Mutating a minibinder against a deazaflavin-dependent oxidoreductase

The target is a nitroreductase family deazaflavin-dependent oxidoreductase from Actinomycetota.

Target sequence: MGDHSEQFRAYLAGHRRNPLTTTLTGARVLNAFQVPWFRIAPPRGFGVLTTVGRKTGKTRRTCVRVIRNGEKVFLVSLTGSGAAWFLNVKANPRVRLRMRGGGFDGLAREITDPAMIEEGRRIYSTTVNPFDHLEYRMHRTGTPTDEKIRAMHEKWYTDGTPVVIELSAGR

Starting binder sequence: GEELSEEEAEDLARVLEEMAEVAREVKRSGLGDPEDAFAIYTRLLAAGKTPRAALEAVKRILRDYRRQR

Structure prediction before any mutation:
């Protein structure tokens, strides 16, 4: 519980450890409400991606913004090959994604064809979920609006490396 | 070492009770999904917000989101 939970929460927060997690009482309370729930039911538009480490063969988990359209899920490597999960996908496209609705197996790939790039751009950039309002506020100044959030995601998609996961029926 | 005062622990317990009530209100009123409320709350706690500040921010964020629907 502790190691796995702390890792996941720290990733989502994008910050230093919360002081409450360094005491037995605080850690117990936070674990009762925060980490089990997020691991079981991630917010809409967010997920936990499991990839196979290209050097170790061990699984790695990464929290990513994911927007589903049918059997496709769109996401972006903001730093392209600077992200370990992206390099892992290039070496082994078999991934598992936990998101709203459950866990899914899939095949991940960089999007290179123009039609899919445009489809992903619309889906990834125009979708706004409640968690996007929070995340905007954590990373920008000013009051979040759908327009500002869409513009930010448009820039992420355009400047980053788009990825699509084609989901399978399995769980 | 002790890093959580008795007053802070009492505040945390009260806020968590209020969060449970907010989750029920979210469900009854259609303000949003309780799951989104809890995810926002836990993210704010992880970012260092006090439980009280996190609770107030959850309400504001969900209300603002809904207004733009």
């Amino acid at each position: 519980m502790g190691d796995h939970s702390e890792q996941f929460r720290a990733y989502l927060a994008g910050h230093r450890r919360n002081p409450l997690t360094t005491t037995l009482t605080g850690a117990r309370v936070l674990n009762a409400f925060q980490v089990p729930w997020f691991r079981i039911a991630p917010p809409r538009g967010f997920g936990v991606l499991t990839t196979v480490g290209r050097k170790t063969g061990k699984t790695r988990r990464t929290c990513v913004r994911v927007i589903r359209n049918g059997e496709k899920v769109f996401l972006v490597s903001l730093t392209g090959s600077g992200a370990a999960w992206f390099l892992n996908v290039k070496a082994n496209p078999r991934v598992r994604l936990r998101m709203r609705g459950g866990g899914f197996d899939g095949l991940a790939r960089e999007i290179t064809d123009p039609a899919m790039i445009e489809e992903g751009r619309r889906i990834y950039s125009t979708t706004v979920n409640p968690f996007d309002h929070l995340e905007y506020r954590m990373h920008r100044t000013g009051t979040p609006t759908d327009e500002k959030i869409r513009a930010m995601h448009e820039k992420w998609y355009t400047d980053g490396t788009p990825v699509v996961i084609e989901l399978s029926a399995g769980r | 070492g002790e890093e959580l005062s008795e007053e802070e622990a009492e505040d945390l317990a009260r806020v968590l009770e209020e969060m449970a009530e907010v989750a029920r209100e979210v469900k009854r009123s259609g303000l949003g999904d309780p799951e989104d409320a809890f995810a926002i709350y836990t993210r704010l706690l992880a970012a260092g917000k006090t439980p009280r500040a996190a609770l107030e921010a959850v309400k504001r964020i969900l209300r603002d989101y809904r207004r733009q629907r």

Every structure and outcome here is a computational prediction, and none has been confirmed by experiment.

1. Relative to the starting design, mutating the binder's glutamate 35 to alanine is predicted to strongly disfavor complex formation. Glu35, in helix 2, rests against target Ala41 and forms a salt bridge with target Arg100. Alanine has neither the reach nor the charge for that bridge, which may be why the variant cannot be placed reliably on the target. The starting design remains the running best.

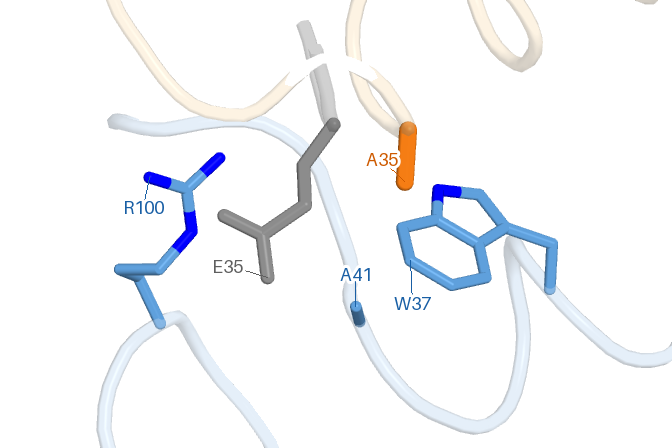
Glutamate 35 to alanine on the earlier pose, with the old side chain gray, the new one orange, and target Trp37, Ala41 and Arg100 blue. In every panel, a dashed line is a polar contact in that particular model; the description keeps to bonds found in a majority of the models.

2. If the binder takes on phenylalanine 38 to methionine, its predicted engagement with the target is severely impaired. Phe38, also in helix 2, lies against target Trp37. Methionine is hydrophobic too, yet no dependable complex emerges, suggesting that a flexible chain is a poor substitute for a flat ring beside tryptophan.

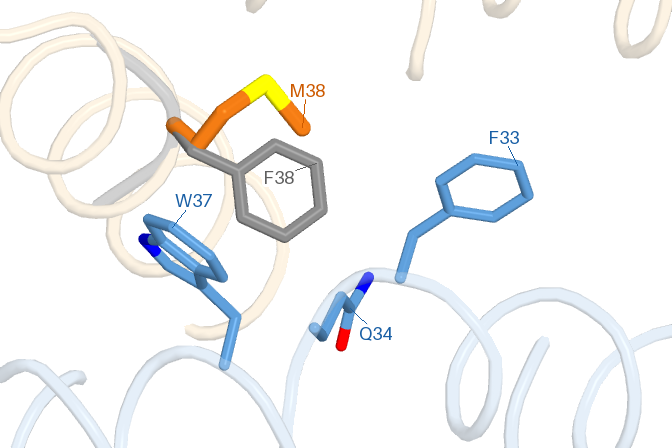
Phenylalanine 38 to methionine on the earlier pose, with target Phe33, Gln34 and Trp37.

3. Changing leucine 12 to phenylalanine renders the binder much less potent in the prediction. Leu12, in helix 1, only grazes target Val29, so there is little direct contact to lose, but the variant's placement becomes uncertain. The larger ring may crowd the interface or the binder's own helices.

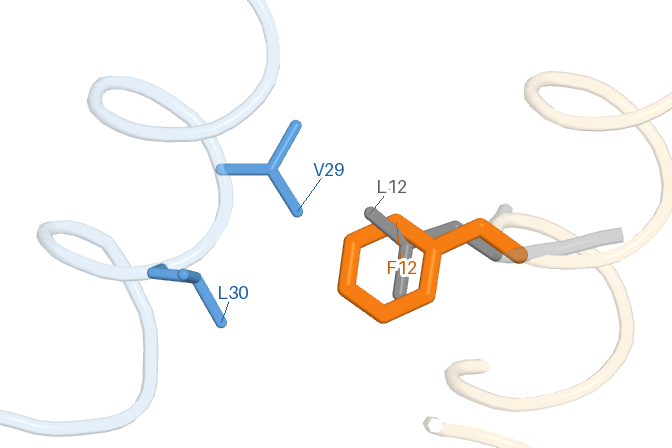
Leucine 12 to phenylalanine on the earlier pose, with target Val29 and Leu30.

4. Following aspartate 33 to serine and aspartate 36 to tyrosine, the modelled complex shows greatly impaired binding. Both aspartates, one in a loop and one in helix 2, form salt bridges with target Arg44 and Arg100. Binder Asp36 also hydrogen-bonds to the Arg44 backbone and touches target Pro130. The variant has no convincing fit, plausibly because those arginines lose their acidic partners.

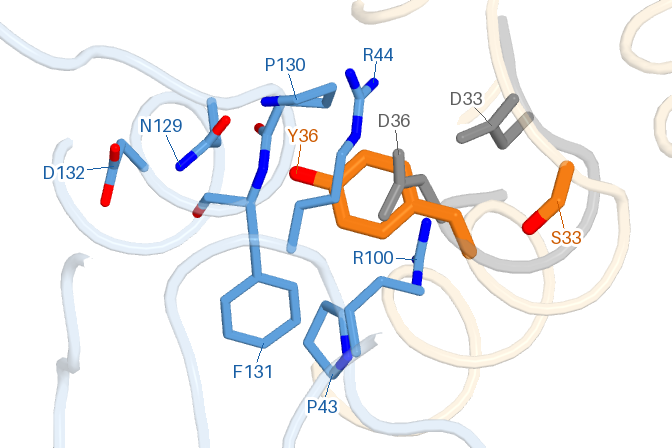
Aspartate 33 to serine and aspartate 36 to tyrosine on the earlier pose, with target Arg44, Arg100 and Pro130.

5. Isoleucine 61 to leucine is expected to leave the binder far less potent than the running best. Ile61, in helix 3, meets target Leu134. Leucine has the same size and differs only in branching, yet the binding arrangement becomes unreliable. Precise shape may matter here, though the contact alone does not explain so large a drop.

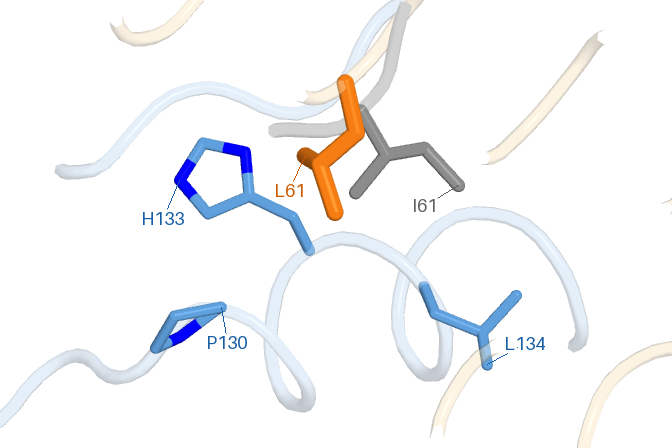
Isoleucine 61 to leucine on the earlier pose, with target Pro130, His133 and Leu134.

6. Relative to the running best, tyrosine 65 to glutamine seems to strongly disfavor the modelled complex. From helix 3, Tyr65 covers target Val128, Asn129, Pro130 and His133 and hydrogen-bonds to the Val128 backbone. Glutamine can form hydrogen bonds but lacks the broad ring, a possible reason why the variant finds no clear position.

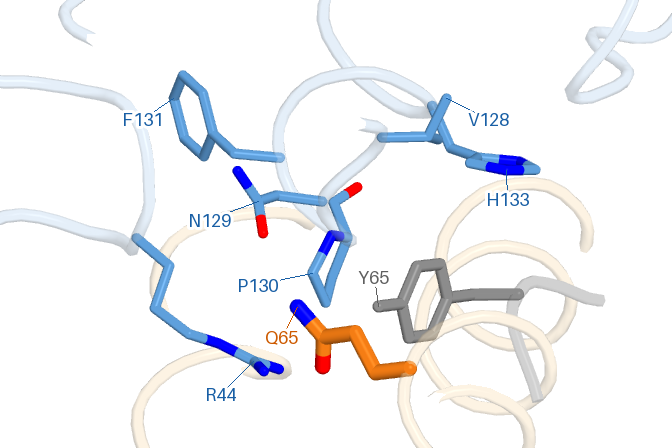
Tyrosine 65 to glutamine on the earlier pose, with target Val128, Asn129, Pro130 and His133.

7. If the binder takes on leucine 16 to tyrosine and tyrosine 65 to threonine, its engagement is predicted to suffer badly. Leu16 in helix 1, which touches target Phe33, becomes bulkier and more polar, while threonine is probably too short to cover the patch around target Pro130. No trustworthy arrangement results, and either mutation could be responsible.

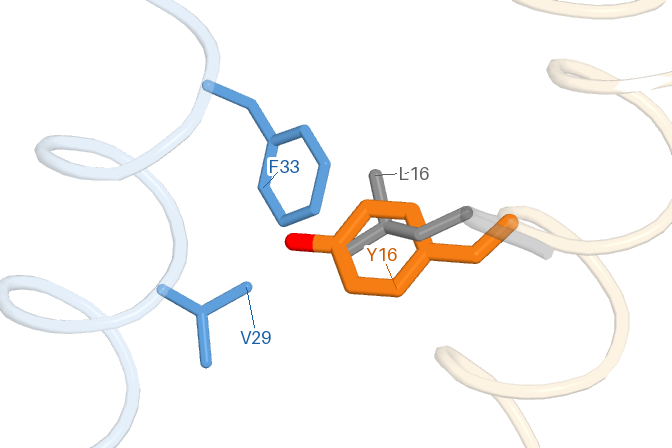
Leucine 16 to tyrosine on the earlier pose, with target Val29 and Phe33.

8. Glutamate 3 to aspartate with tyrosine 65 to phenylalanine renders the binder far less potent in the prediction, with its placement unresolved. The binder's loop residue Glu3 has no lasting target contact. Phenylalanine keeps the ring at position 65 but drops the hydroxyl, so the hydrogen bond to target Val128 is the likelier loss, although this pair cannot prove it.

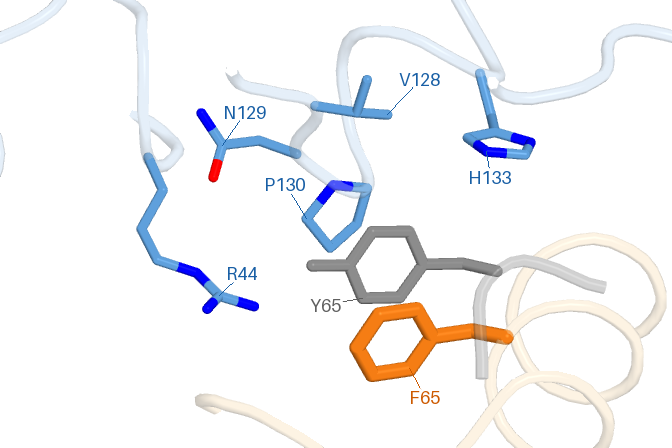
Tyrosine 65 to phenylalanine on the earlier pose, with target Val128, Pro130 and His133.

9. Following aspartate 33 to serine alone, the complex shows sharply impaired predicted binding and no well-defined fit. Neutral serine cannot replace the salt bridges to target Arg44 and Arg100, so this loop appears to need its charge even with binder Asp36 intact. This mutation could account for variant 4 by itself, leaving the effect of tyrosine at position 36 unknown.

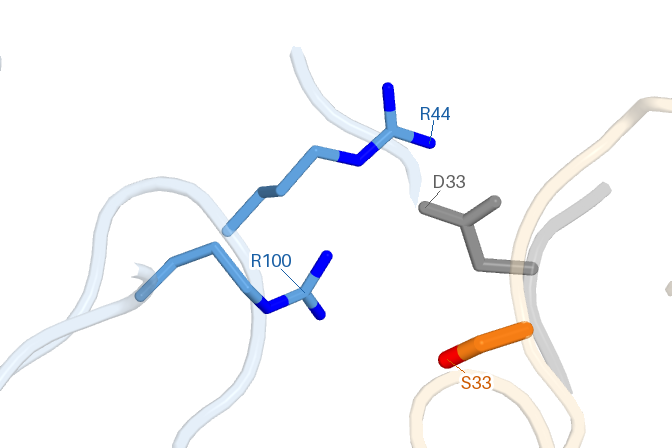
Aspartate 33 to serine on the earlier pose, with target Arg44 and Arg100.

10. Aspartate 11 to glutamate is expected to make the binder more potent than the running best. Asp11, in helix 1, makes no consistent contact, whereas Glu11 reaches target Gly26 and Val29 as the binder shifts. The charge is unchanged, so the extra methylene probably helps by adding reach. This variant becomes the running best.

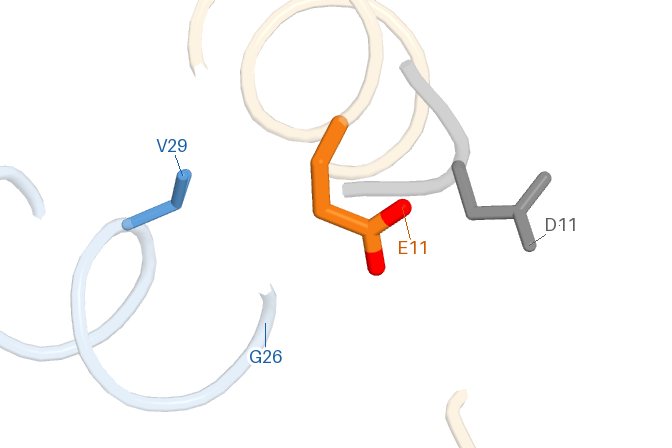
Aspartate 11 to glutamate, with the old binder laid onto the new pose beside target Gly26 and Val29.

11. Relative to the new running best, phenylalanine 38 to methionine is predicted to strongly disfavor complex formation. As in variant 2, removing the ring beside target Trp37 leaves the binder without a reliable position. The binder's Glu11 evidently does not make up for that loss.

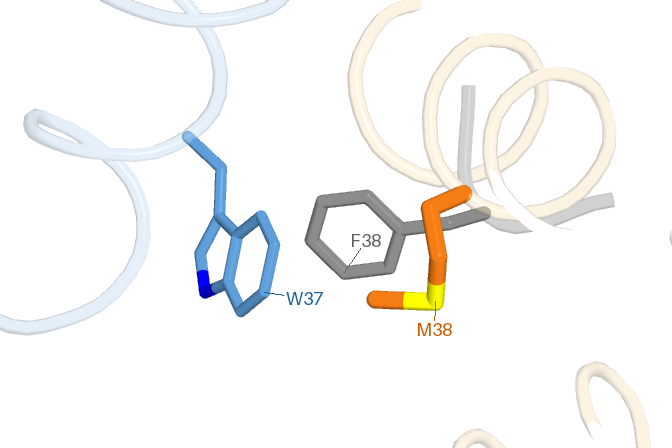
Phenylalanine 38 to methionine on the earlier pose, with target Trp37.

12. If the binder takes on lysine 49 to leucine and arginine 60 to glutamate, its predicted engagement is enhanced. Neither old residue holds a steady contact in the running best. Now Leu49, in a loop, meets target Leu12, while Glu60 in helix 3 hydrogen-bonds to target Tyr11 and His15. The binder moves, giving up the links from its Glu35 to target Arg100 and the hydrogen bond from its Tyr65 to target Val128. A new hold near the target's N-terminus may outweigh these losses, and both mutations are carried forward.

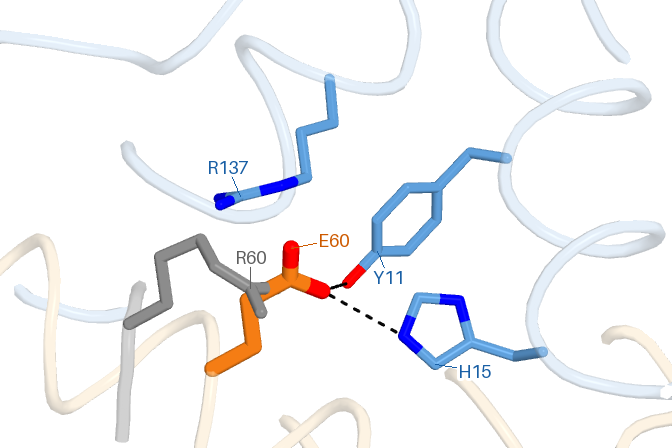
Arginine 60 to glutamate on the new pose, with target Tyr11, His15 and Arg137.

13. Glutamate 35 to alanine renders this binder less potent in the prediction. Glu35 rests on target Ala41, whereas Ala35 merely brushes target Arg100, and binder Tyr65 loses touch with target Val128. The penalty is milder than in variant 1, perhaps because the salt bridge is already absent.

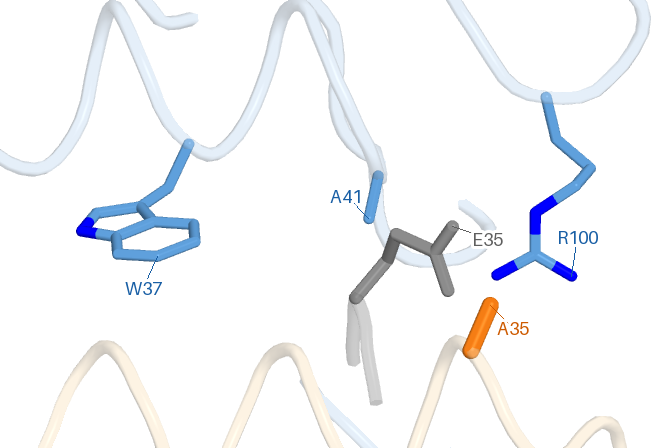
Glutamate 35 to alanine, with target Trp37, Ala41 and Arg100.

14. Following leucine 49 to glutamate and proline 51 to serine, the modelled complex shows greatly impaired binding. Position 49 trades its packing against target Leu12 for a glancing contact with target Asn18, and position 51, in helix 3, lets go of target Leu30. The binder shifts and its Glu35 regains the bridge to target Arg100, but that apparently cannot offset making these nonpolar positions polar.

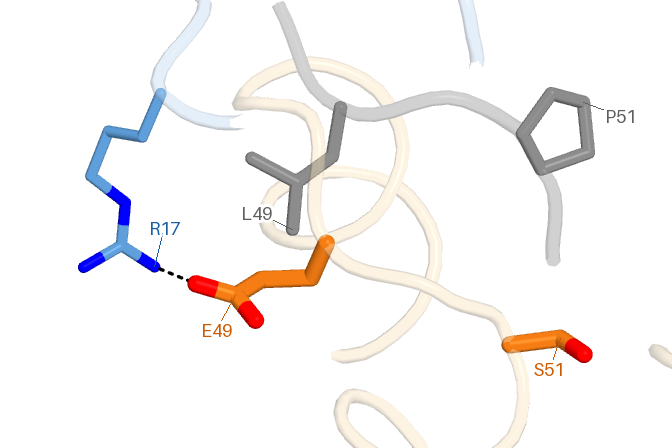
Leucine 49 to glutamate and proline 51 to serine on the new pose, with target Arg17.

15. Leucine 4 to phenylalanine with leucine 45 to phenylalanine is expected to make the binder less potent. Loop position 4, previously free, now meets target Leu24 and Ala32. Position 45 in helix 2 exchanges target Leu30 for Asn18, Leu20 and Phe33. These added contacts do not explain the decline, though the binder also moves and its Gln68 stops packing against target Asp146.

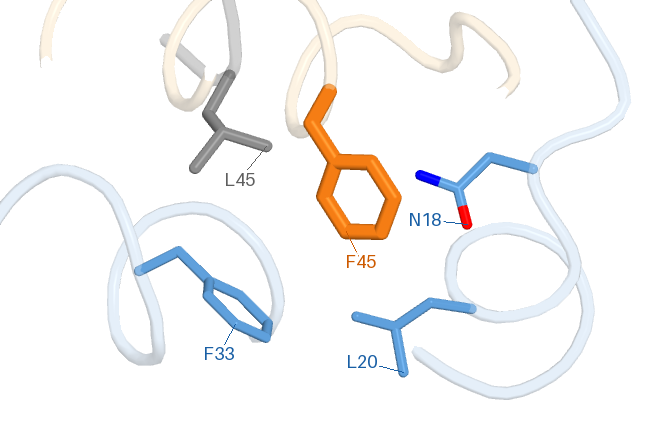
Leucine 45 to phenylalanine on the new pose, with target Asn18, Leu20 and Phe33.

16. Relative to the running best, valine 58 to alanine seems to disfavor the computed complex. Neither side chain at this helix 3 position keeps contact with the target, yet the binder shifts and its Asp36 loses a hydrogen bond to the backbone of target Arg44. The smaller residue may loosen the binder's internal packing.

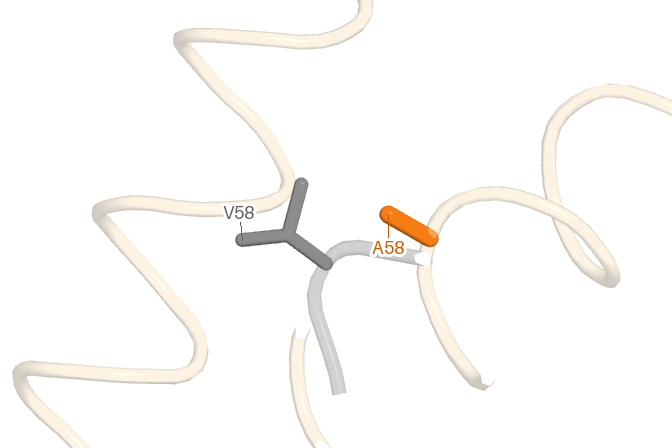
Valine 58 to alanine, with no target residue near enough to draw.

17. If the binder takes on glutamate 8 to proline and alanine 47 to glycine, its predicted engagement is roughly preserved. Position 8 in helix 1 loses a hydrogen bond to target Thr23, and position 47 in helix 2 leaves target Phe8. Meanwhile the binder resettles, bringing its Leu16 and Met19 against target Trp37. Gains and losses may cancel, and neither mutation is kept.

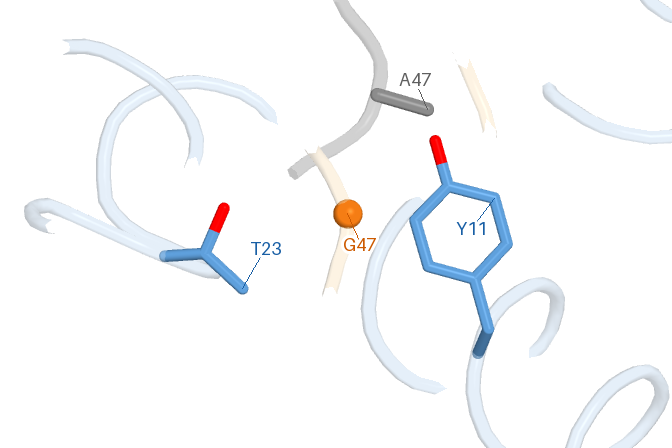
Alanine 47 to glycine on the new pose, with target Tyr11 and Thr23.

18. Threonine 42 to tyrosine with proline 51 to leucine lowers the binder's predicted potency. In helix 2, Tyr42 keeps threonine's contact with target Trp37 and adds hydrogen bonds to the backbone of target Leu30 and Gln34. Binder Leu51, however, loses proline's contact with Leu30 as the complex rearranges. Variant 14 also removes this proline and fares poorly, but neither isolates its role.

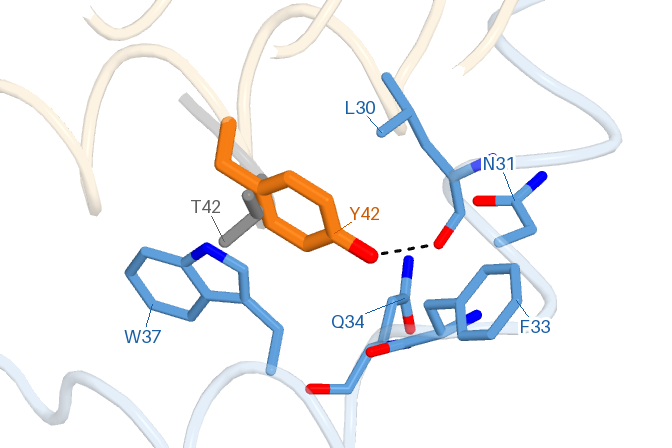
Threonine 42 to tyrosine, with target Leu30, Gln34 and Trp37.

19. Following glutamate 8 to glutamine and threonine 42 to tryptophan, the complex shows improved predicted binding. Gln8 gives up the hydrogen bond to target Thr23, while Trp42 stays against target Trp37. The binder shifts, and its Arg43 gains a hydrogen bond to target Gln34. A broader aromatic surface against Trp37 is a plausible benefit, though the two mutations cannot be separated. Both are kept.

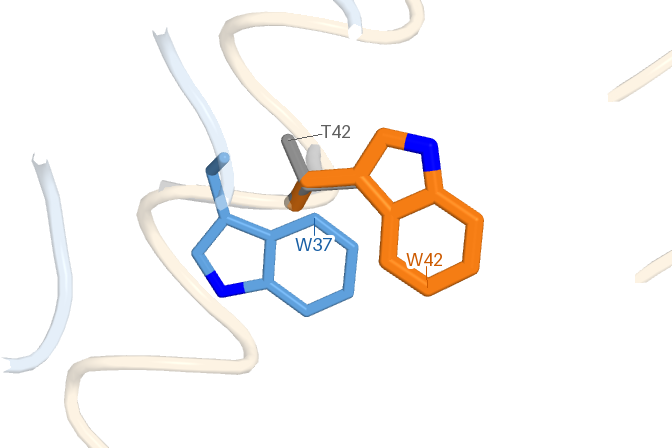
Threonine 42 to tryptophan on the new pose, with target Trp37.

Variant 19 is the overall best, with a confidently modelled interface and far better predicted binding than the start. It carries glutamate 8 to glutamine, aspartate 11 to glutamate, threonine 42 to tryptophan, lysine 49 to leucine and arginine 60 to glutamate.

Final binder sequence: GEELSEEQAEELARVLEEMAEVAREVKRSGLGDPEDAFAIYWRLLAAGLTPRAALEAVKEILRDYRRQR

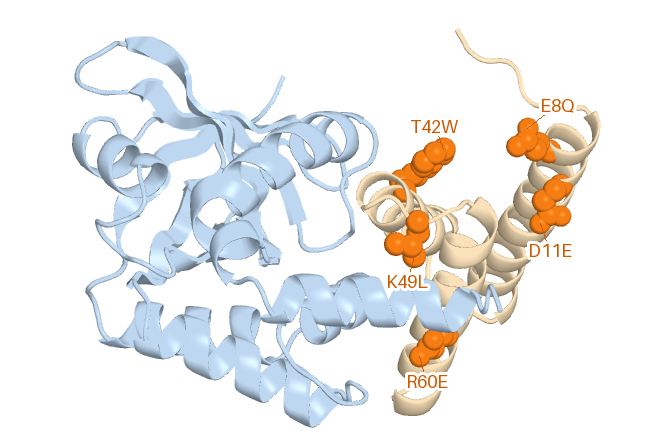
The final complex, with the target pale blue, the binder pale orange and the side chains that differ from the start as orange spheres.

The predictions favor a binder that meets this target's arginines with acids. In the final complex, binder Asp33 pairs with target Arg100, Asp36 with Arg44 and Arg100, Glu60 with Arg9 and Arg137, and Asp64 with Arg137. The charges reverse at the binder's tail, where Arg69 pairs with target Asp146.

They also favor well-fitted nonpolar side chains. Binder Ile40, Leu44 and Ile61 together cover target Phe8, Pro130, Phe131 and Leu134, while binder Leu49 ends up against target Gln7, Phe8 and Tyr11. The preferred rings are Phe38, Trp42 beside target Trp37, and Tyr65 beside target Pro130, and glutamate does better than aspartate at binder position 11. Support for Trp42, Leu49 and Glu60 comes only from paired mutations.

The predictions argue against removing the binder's acids at positions 33 and 35, replacing its rings at 38 and 65, enlarging Leu12, shrinking Val58 or altering the branching of Ile61. More tentatively, they favor keeping Pro51. Extra contacts alone are a poor guide, because a mutation that adds them can also move the whole binder and cost contacts elsewhere.